# Designing a minibinder against a Corallococcus PARP-type domain

An arginine reaches out from a loop of the target, sharing the site with a strand that carries three isoleucines in a row. The target is a PARP-type domain-containing protein from Corallococcus, possibly just one domain of it, and its partner is a 68-residue minibinder. None of these binders has been made or assayed, so all structures and outcomes are predictions.

Target sequence: MAIIIKGITRCRICGSGDLSLPYIGTSGMAFPKGDELHPYCDALLHLDCLARWPHRERFSRGYFDRRRDDPDRSNGVLLAERRTWLLRCGPASPDAEPYFAEVLLIDWPMRLYSRWAQWDDYVAQGYGQRLSGEALMAAGQVMSEVRQVAPTLEVLGALRQQALTQPSPGGSER

Starting binder: NDVRLRVLRERRDADGNLLLRLRNEDASEGSSSPLVRKGRPDVDVEVVPEDMTLEEIKERVAEILRAV

Computed backbone of the complex, before any changes:
């Protein structure tokens, strides 16, 4: 479930509804019914709970793999992929103006999202606004690598143009 | 049927999440939710970016409110 209702939705890990603590929301079916991780696929999860959660790495890998391999291309055009992260932009249509860029992390089940025009500020430091603790440190390590690939909006745009003219998904850079 | 939601406010935050304030125009005595049963309570909703229409979001919220 991608829907968080103030006063009702609770962290699936700790049961607390305290939204003053940093959190993320998950969505999709990364784990099937019957898997112990299924209840966390449409959930609110506090960042501190995730940091202490023994299942974080297994869950985050399955969540990442599902979003990477999703046949619904509405999630965007792949610009770069590494072992621990991927960078996409959207919308996927070559006729549409780009609206956003996103970074997915393999070890944390979160989406780093920037409006297209804000990329320069976002990739430099804006990514951390709602993050804390270990999640913030993990995002910082990933975003330092992302800055090497796409340090500016101009470079991000060039990556997009290259991806749109060479429709080989996902793997061409590595 | 006793939860009919009207959007009072809609905006996007810097992370692209949809932020809604919804009013139950037809709140009824049938709901056990404290938020729904207190007359016409407004609810604040955050929607993680997803391929959902506003009508699908409203129906999902109404379903959740009926269950609590």
């Amino acid at each position: 479930m991608a829907i968080i209702i103030k006063g009702i939705t609770r962290c699936r890990i700790c049961g607390s509804g305290d939204l003053s603590l940093p959190y993320i929301g998950t969505s999709g079916m990364a784990f099937p019914k019957g898997d112990e991780l299924h209840p966390y696929c449409d959930a609110l999860l506090h960042l501190d709970c995730l940091a202490r959660w023994p299942h974080r790495e297994r869950f985050s890998r399955g969540y990442f793999d599902r979003r990477r391999d999703d046949p619904d291309r509405s999630n965007g055009v792949l610009l770069a992929e590494r072992r621990t992260w991927l960078l996409r932009c959207g919308p996927a249509s070559p006729d549409a103006e780009p609206y956003f860029a996103e970074v997915l992390l393999i070890d944390w089940p979160m989406r780093l999202y920037s409006r297209w025009a804000q990329w320069d500020d976002y990739v430099a430091q804006g990514y951390g606004q709602r993050l804390s603790g270990e999640a913030l440190m993990a995002a910082g390590q990933v975003m330092s690598e992302v800055r090497q690939v796409a340090p500016t909006l101009e470079v991000l745009g060039a990556l997009r143009q290259q991806a749109l003219t060479q429709p080989s998904p996902g793997g061409s850079e590595r | 049927n006793d939860v009919r939601l009207r959007v009072l406010r809609e905006r996007r935050d810097a992370d692209g999440n949809l932020l809604l304030r919804l009013r139950n125009e037809d709140a009824s005595e049938g709901s056990s939710s404290p938020l729904v049963r207190k007359g016409r309570p407004d609810v604040d909703v955050e929607v993680v970016p997803e391929d959902m229409t506003l009508e699908e979001i409203k129906e999902r919220v109404a379903e959740i409110l009926r269950a609590v």

In the starting model, the binder's third strand pairs with the target's first, its helix rests on target isoleucines, and its Asp13 and Asp15 meet target Arg130. Each trial edits the incumbent, the best binder so far, and edits carry forward only when they improve on it.

## The paired strands and their neighbouring loops

Problem 1. Binder Asp15 forms a salt bridge with target Arg130. Glu46 meets target Ile4 and Tyr23, Val48 meets target Ala2 and Gly25, and Ile64 rests on target Met1 and Ile5. What does D15I/E46W/V48W/I64L do?

Solution. The variant is predicted to bind much more weakly and cannot be placed reliably. Lost charge or crowding by the tryptophans could be responsible.

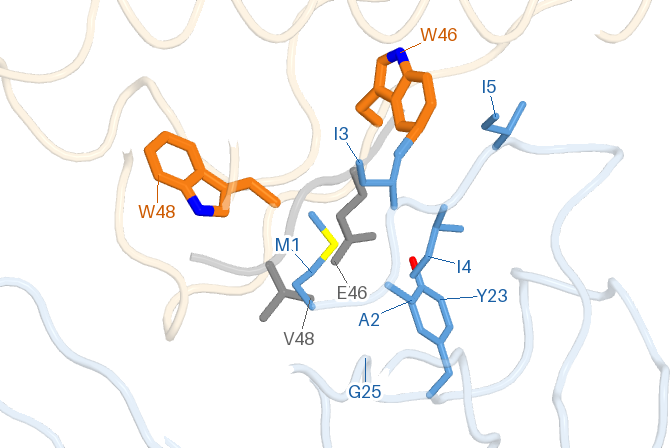
E46W/V48W beside target Met1 to Ile5, Tyr23 and Gly25, with old side chains gray, new ones orange and target residues blue. Throughout, dashed lines are the polar contacts of just the one model drawn; the description keeps to bonds found in a majority of the models.

Problem 2. Binder Glu46 pairs its backbone with target Ile4 and hydrogen-bonds to target Tyr23. Does reversing its charge with E46R matter?

Solution. The edit is predicted to be neutral. Arginine keeps both interactions, which suggests that this position does not require an acid.

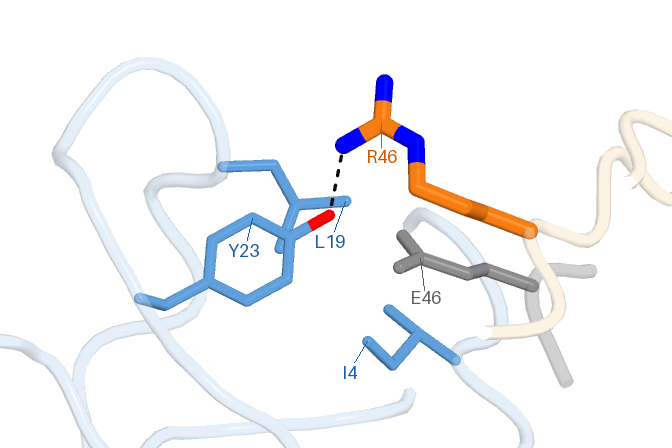
E46R with target Ile4, Leu19 and Tyr23.

Problem 3. Binder Asp15 pairs with target Arg130, Val43 grazes target Ile5, and Asp51 has no lasting partner. How does D15L/V43T/D51N fare?

Solution. It is predicted to be strongly deleterious, leaving the binder's placement uncertain. Leucine cannot form a salt bridge, a plausible cause that this trial does not isolate.

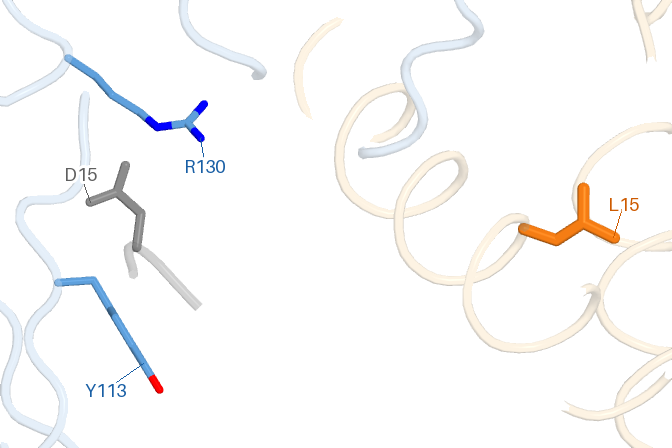
D15L, laid onto the incumbent's pose, near target Tyr113 and Arg130.

Problem 4. Binder Asp44, Glu46 and Val48 make backbone hydrogen bonds to target Lys6, Ile4 and Ala2, respectively. What follows from D44E/E46F/V48I?

Solution. Predicted binding is about unchanged. The backbone pairing survives, and Glu44 gains a salt bridge to target Lys6 while Phe46 loses touch with target Tyr23. Gains and losses may cancel.

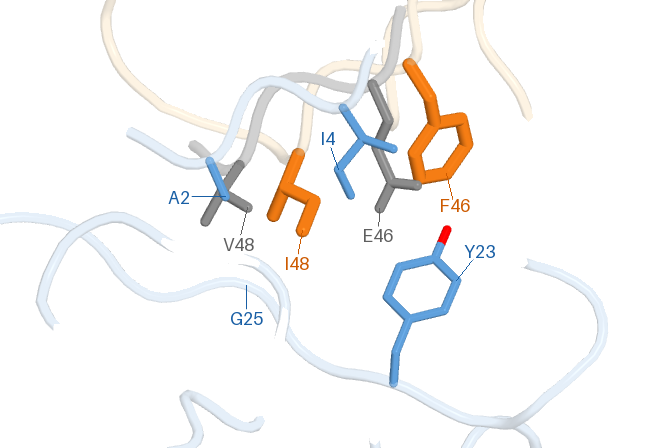
E46F/V48I with target Ala2, Ile4, Tyr23 and Gly25.

Problem 5. Binder Ala14 brushes target Tyr113, Asp15 pairs with target Arg130, and Val48 lies against target Ala2 and Gly25. What is the effect of A14F/D15Y/V48M?

Solution. This binder is predicted to bind far more weakly, and no dependable complex emerges. Losing Asp15 is again a suspect, although all three edits add bulk.

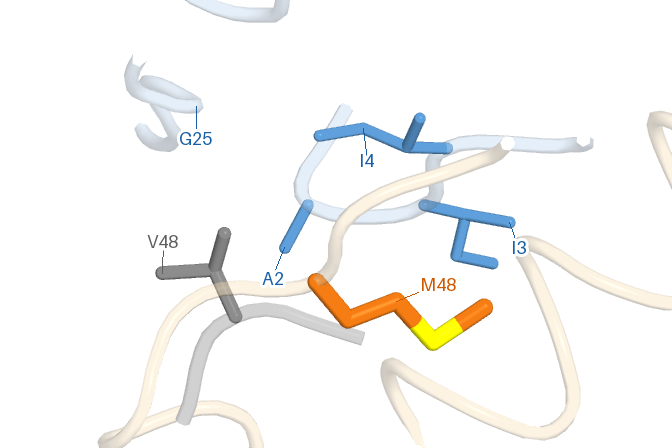
V48M, laid onto the incumbent's pose, with target Ala2, Ile3, Ile4 and Gly25.

## The helix and the edges of the site

Problem 6. Binder Glu46 and Glu50 hydrogen-bond to target Tyr23 and Ser27, respectively, and Leu65 skims target Ile8. How does E46Y/E50N/L65Y compare?

Solution. The combination is predicted to be strongly deleterious. It removes two negative charges and adds two large rings, but without a trustworthy model of the complex, the cause stays open.

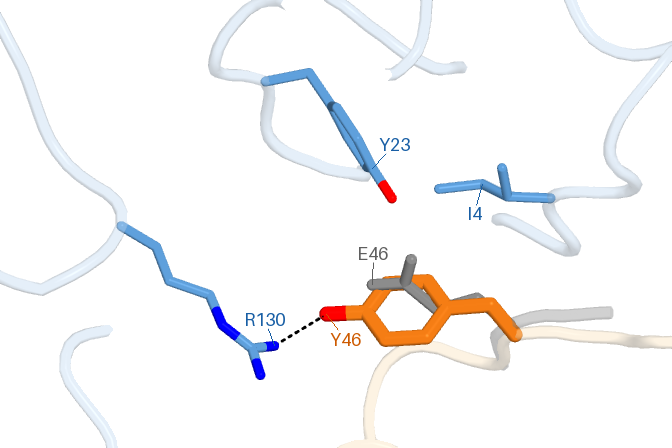
E46Y with target Ile4, Tyr23 and Arg130.

Problem 7. Binder Asp44 lies against target Lys6, Glu50 hydrogen-bonds to target Ser27, and Ile57 just reaches target Ile3. What does D44E/E50Q/I57M do?

Solution. The variant is predicted to bind more weakly. Glu44 gains a salt bridge to target Lys6, Met57 remains marginal, and Gln50 gives up its hydrogen bond, only grazing target Met1. Losing that bond or the charge at position 50 may outweigh the gain.

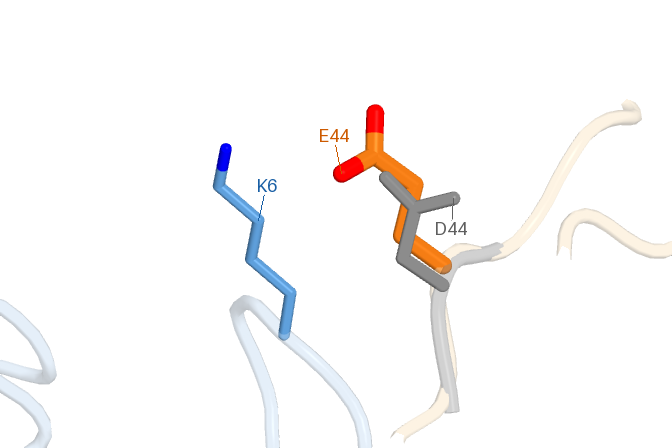
D44E with target Lys6.

Problem 8. On the binder's helix, Arg60 leans on target Ile3 and Leu65 skims target Ile8, against which the terminal Val68 rests. What happens with R60K/L65F/V68A?

Solution. These edits are predicted to be deleterious. Lys60 touches target Met1 and Ile3, but Phe65 makes only glancing contacts and Ala68 no longer engages the target. Reduced hydrophobic cover of target Ile8 is one possible reason.

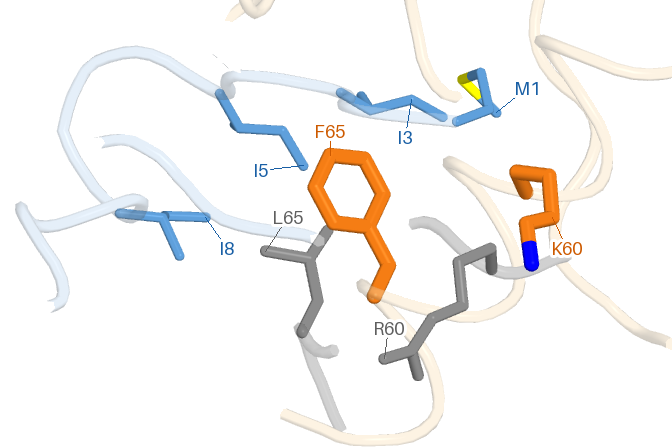
R60K/L65F with target Met1, Ile3, Ile5 and Ile8.

Problem 9. Binder Asp44, Val45 and Glu50 contact target Lys6, Ile5 and Ser27, respectively. How does D44N/V45L/E50Q fare?

Solution. It is predicted to bind much more weakly, with no well-defined binding mode. Neutralizing two acids may matter, or leucine may suit the strand less well than beta-branched valine.

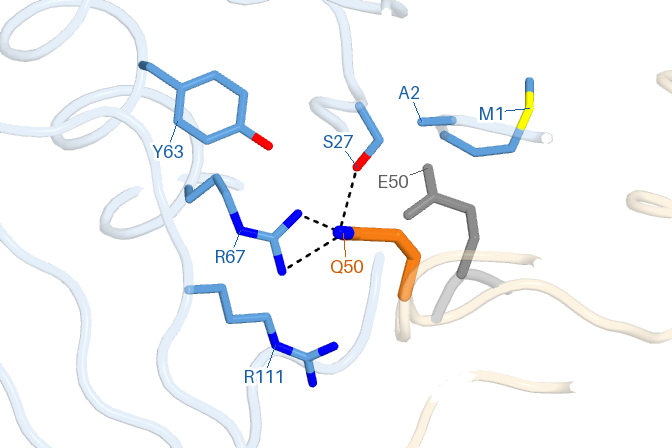
E50Q with target Met1, Ser27, Arg67 and Arg111 among its surroundings.

Problem 10. Binder Ser33 sits in a loop without a consistent target partner. What does S33Y change?

Solution. The edit is predicted to be neutral. Tyrosine finds no lasting partner either, so the position probably lies outside the working interface.

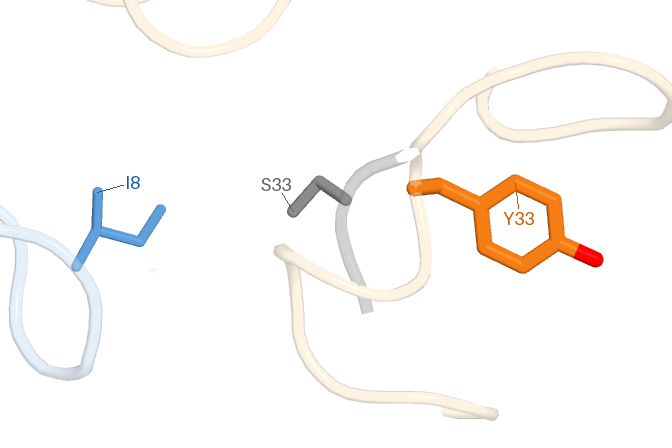
S33Y with target Ile8.

## The third strand and the loop beyond it

Problem 11. Binder Asp51, in the loop after the third strand, has no regular contact with the target. What is the effect of D51R?

Solution. The variant is predicted to bind more tightly and replaces the starting design as the incumbent. Arg51 lies against target Asp72 and forms a salt bridge with it. A long, positive side chain likely suits this acidic target loop better than a short, negative one.

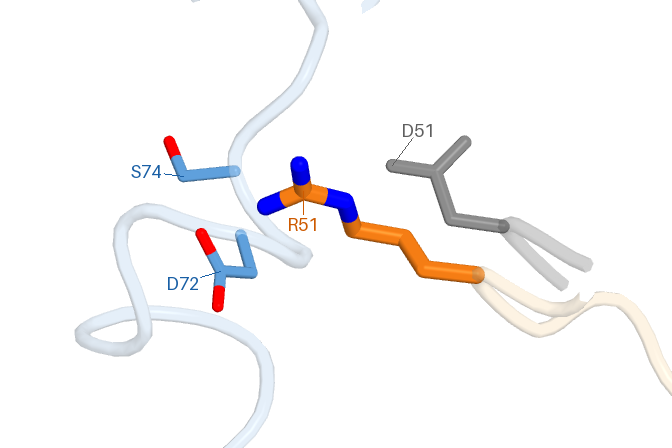
D51R with target Asp72 and Ser74.

Problem 12. Binder Gly16 grazes target Tyr113, Val48 bonds through its backbone to target Ala2, and Glu50 now only brushes target Ser27. What follows from G16D/V48P/E50D?

Solution. The set is predicted to be beneficial, and all three edits carry forward. Asp16 hydrogen-bonds to target Tyr99 and Tyr113 and forms a salt bridge with target Arg115, while Asp50 pairs with target Arg73. Pro48, lacking an amide hydrogen, loses the backbone bond, and Arg51 loses its bridge to target Asp72. The new polar contacts plausibly outweigh these losses, though no edit can be credited alone.

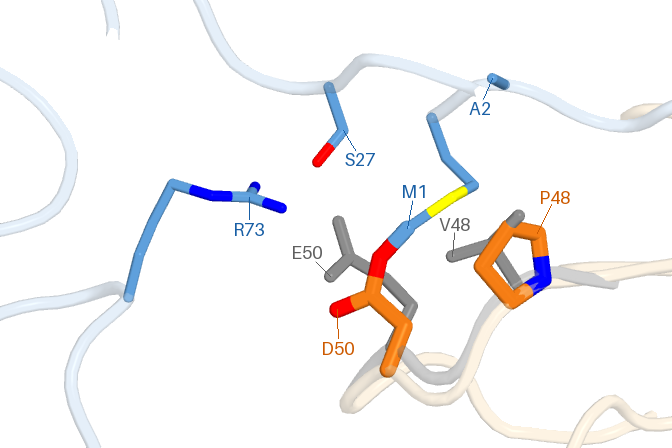
V48P/E50D with target Met1, Ala2, Ser27 and Arg73, the old binder laid onto the new pose.

Problem 13. Binder Asp13 and Glu46 both now form salt bridges with target Arg130. Pro48 grazes target Met1 and Ala2, and Leu65 skims target Ile8. How does D13R/E46T/P48D/L65V compare?

Solution. It is predicted to bind far more weakly, and its position on the target becomes uncertain. Removing two acids around target Arg130, one in favor of a potentially repelling arginine, may contribute.

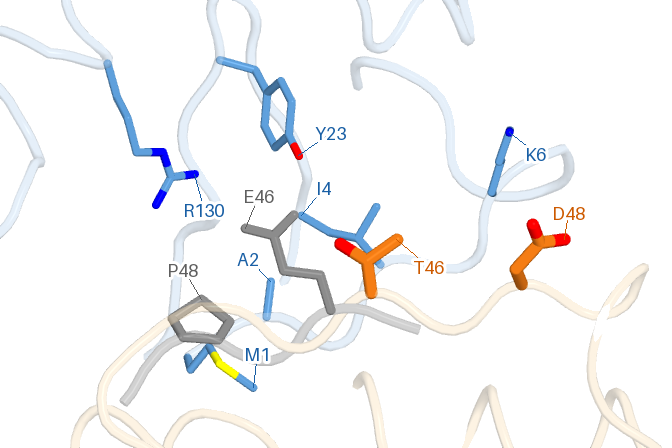
E46T/P48D with target Met1, Ala2, Ile4, Lys6, Tyr23 and Arg130.

Problem 14. Binder Asp44 shares a backbone hydrogen bond with target Lys6. What does D44E do alone?

Solution. Predicted binding stays about level, so the incumbent stands. Glu44 keeps the bond and adds packing against that lysine, apparently to little effect.

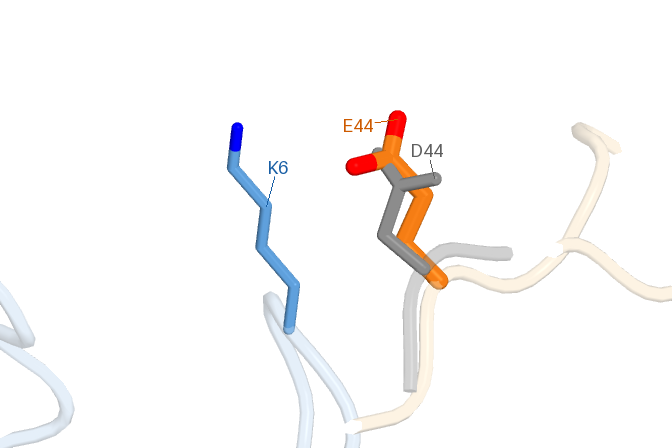
D44E beside target Lys6.

Problem 15. Binder Asp44 pairs with target Lys6, and Glu46 meets target Ile4, Tyr23 and Arg130. Pro48 brushes target Met1 and Ala2, while Pro49 contacts target Arg111 and Tyr113. What happens with D44E/E46K/P48V/P49E?

Solution. This variant is predicted to bind more tightly and becomes the incumbent. Val48 restores the backbone bond to target Ala2, and Glu49 rests on target Ser27 and forms a salt bridge with target Arg67. Glu44 lies against target Lys6, while Lys46 keeps target Ile4 and Tyr23 but loses the salt bridge. Restored pairing and the new charge pair are likely contributors, though neither is isolated.

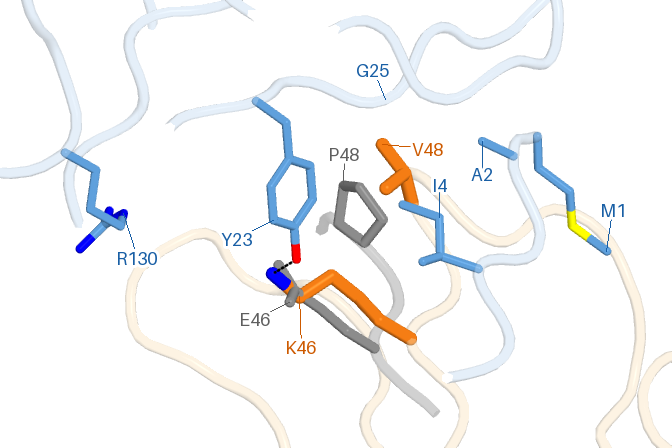
E46K/P48V with target Met1, Ala2, Ile4, Tyr23, Gly25 and Arg130.

## The loop facing target Arg130

Problem 16. Binder Asp15 forms a salt bridge with target Arg130. What does D15Y do alone?

Solution. The edit is predicted to be strongly deleterious, and the binder no longer docks convincingly. Variants carrying isoleucine or leucine here fare similarly, so the missing carboxylate is a likelier explanation than anything peculiar to tyrosine.

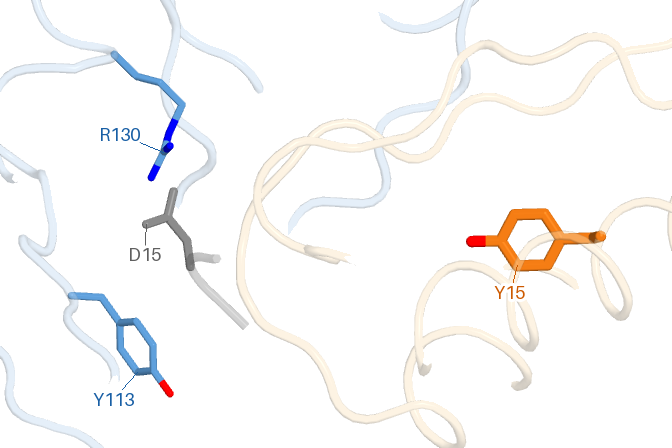
D15Y, laid onto the incumbent's pose, near target Tyr113 and Arg130.

Problem 17. Binder Ala14 lightly touches target Tyr113, Arg115 and Arg130, Asp50 now grazes target Met1, and Arg60 leans on target Ile3. How does A14F/D50Y/R60E fare?

Solution. The variant is predicted to bind much more weakly. The binder shifts, and none of the new side chains holds a target contact. Binder Asp13, Asp15 and Val45 lose their interactions with target Arg115, Arg130 and Ile5, respectively. Added bulk or altered charge may drive the shift.

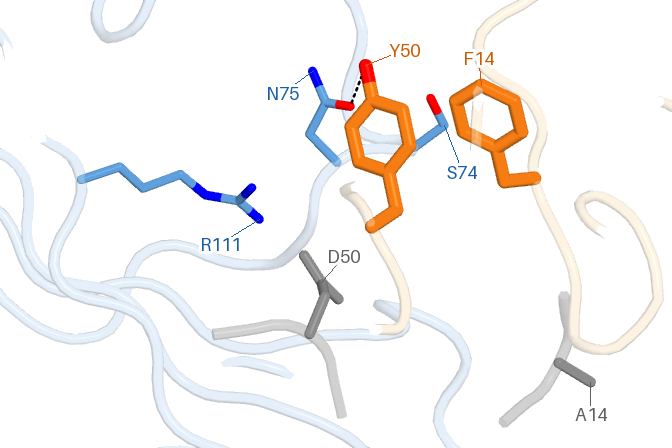
A14F/D50Y with target Ser74, Asn75 and Arg111, the old binder laid onto the new pose.

## The whole interface

The best design comes from trial 15 and is predicted to bind far more tightly than the start, with a confidently modelled interface. It carries G16D/D44E/E46K/P49E/E50D/D51R.

Final binder: NDVRLRVLRERRDADDNLLLRLRNEDASEGSSSPLVRKGRPDVEVKVVEDRMTLEEIKERVAEILRAV

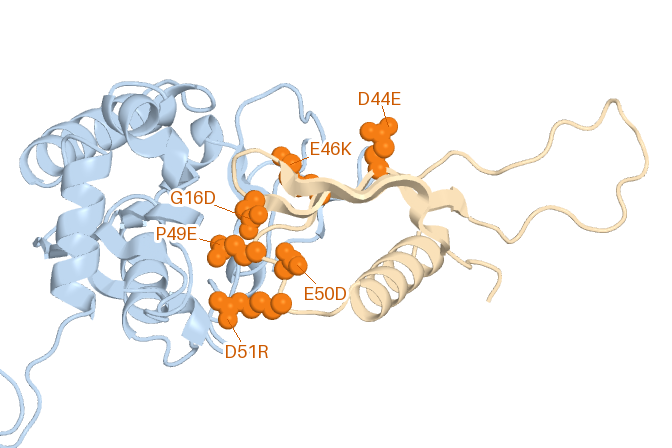
The final complex, with the target pale blue, the binder pale orange and side chains that differ from the start as orange spheres.

The predictions favor a binder whose backbone at positions 44, 46 and 48 pairs with target Lys6, Ile4 and Ala2. Position 44 accepts either acid, position 46 accommodates long side chains of either charge that reach target Tyr23, and valine at 48 keeps a bond that proline loses. Aliphatic binder residues Val45, Val47, Ile57, Ile64 and Val68 cover the target's Met1 and nearby isoleucines.

Around this core, the predictions favor complementary charges. The clearest single-edit evidence supports keeping binder Asp15 opposite target Arg130 and placing arginine at 51 beside the acidic loop, where its final partner is target Asp70. Acids at binder positions 16 and 49, facing target Arg115 and Arg67, are supported only as parts of beneficial sets.

Above all, the predictions argue against a hydrophobic or aromatic replacement for binder Asp15. More tentatively, they disfavor bulk at 14, loss of the acid at 50 and shortening Val68, changes that appear only in deleterious combinations.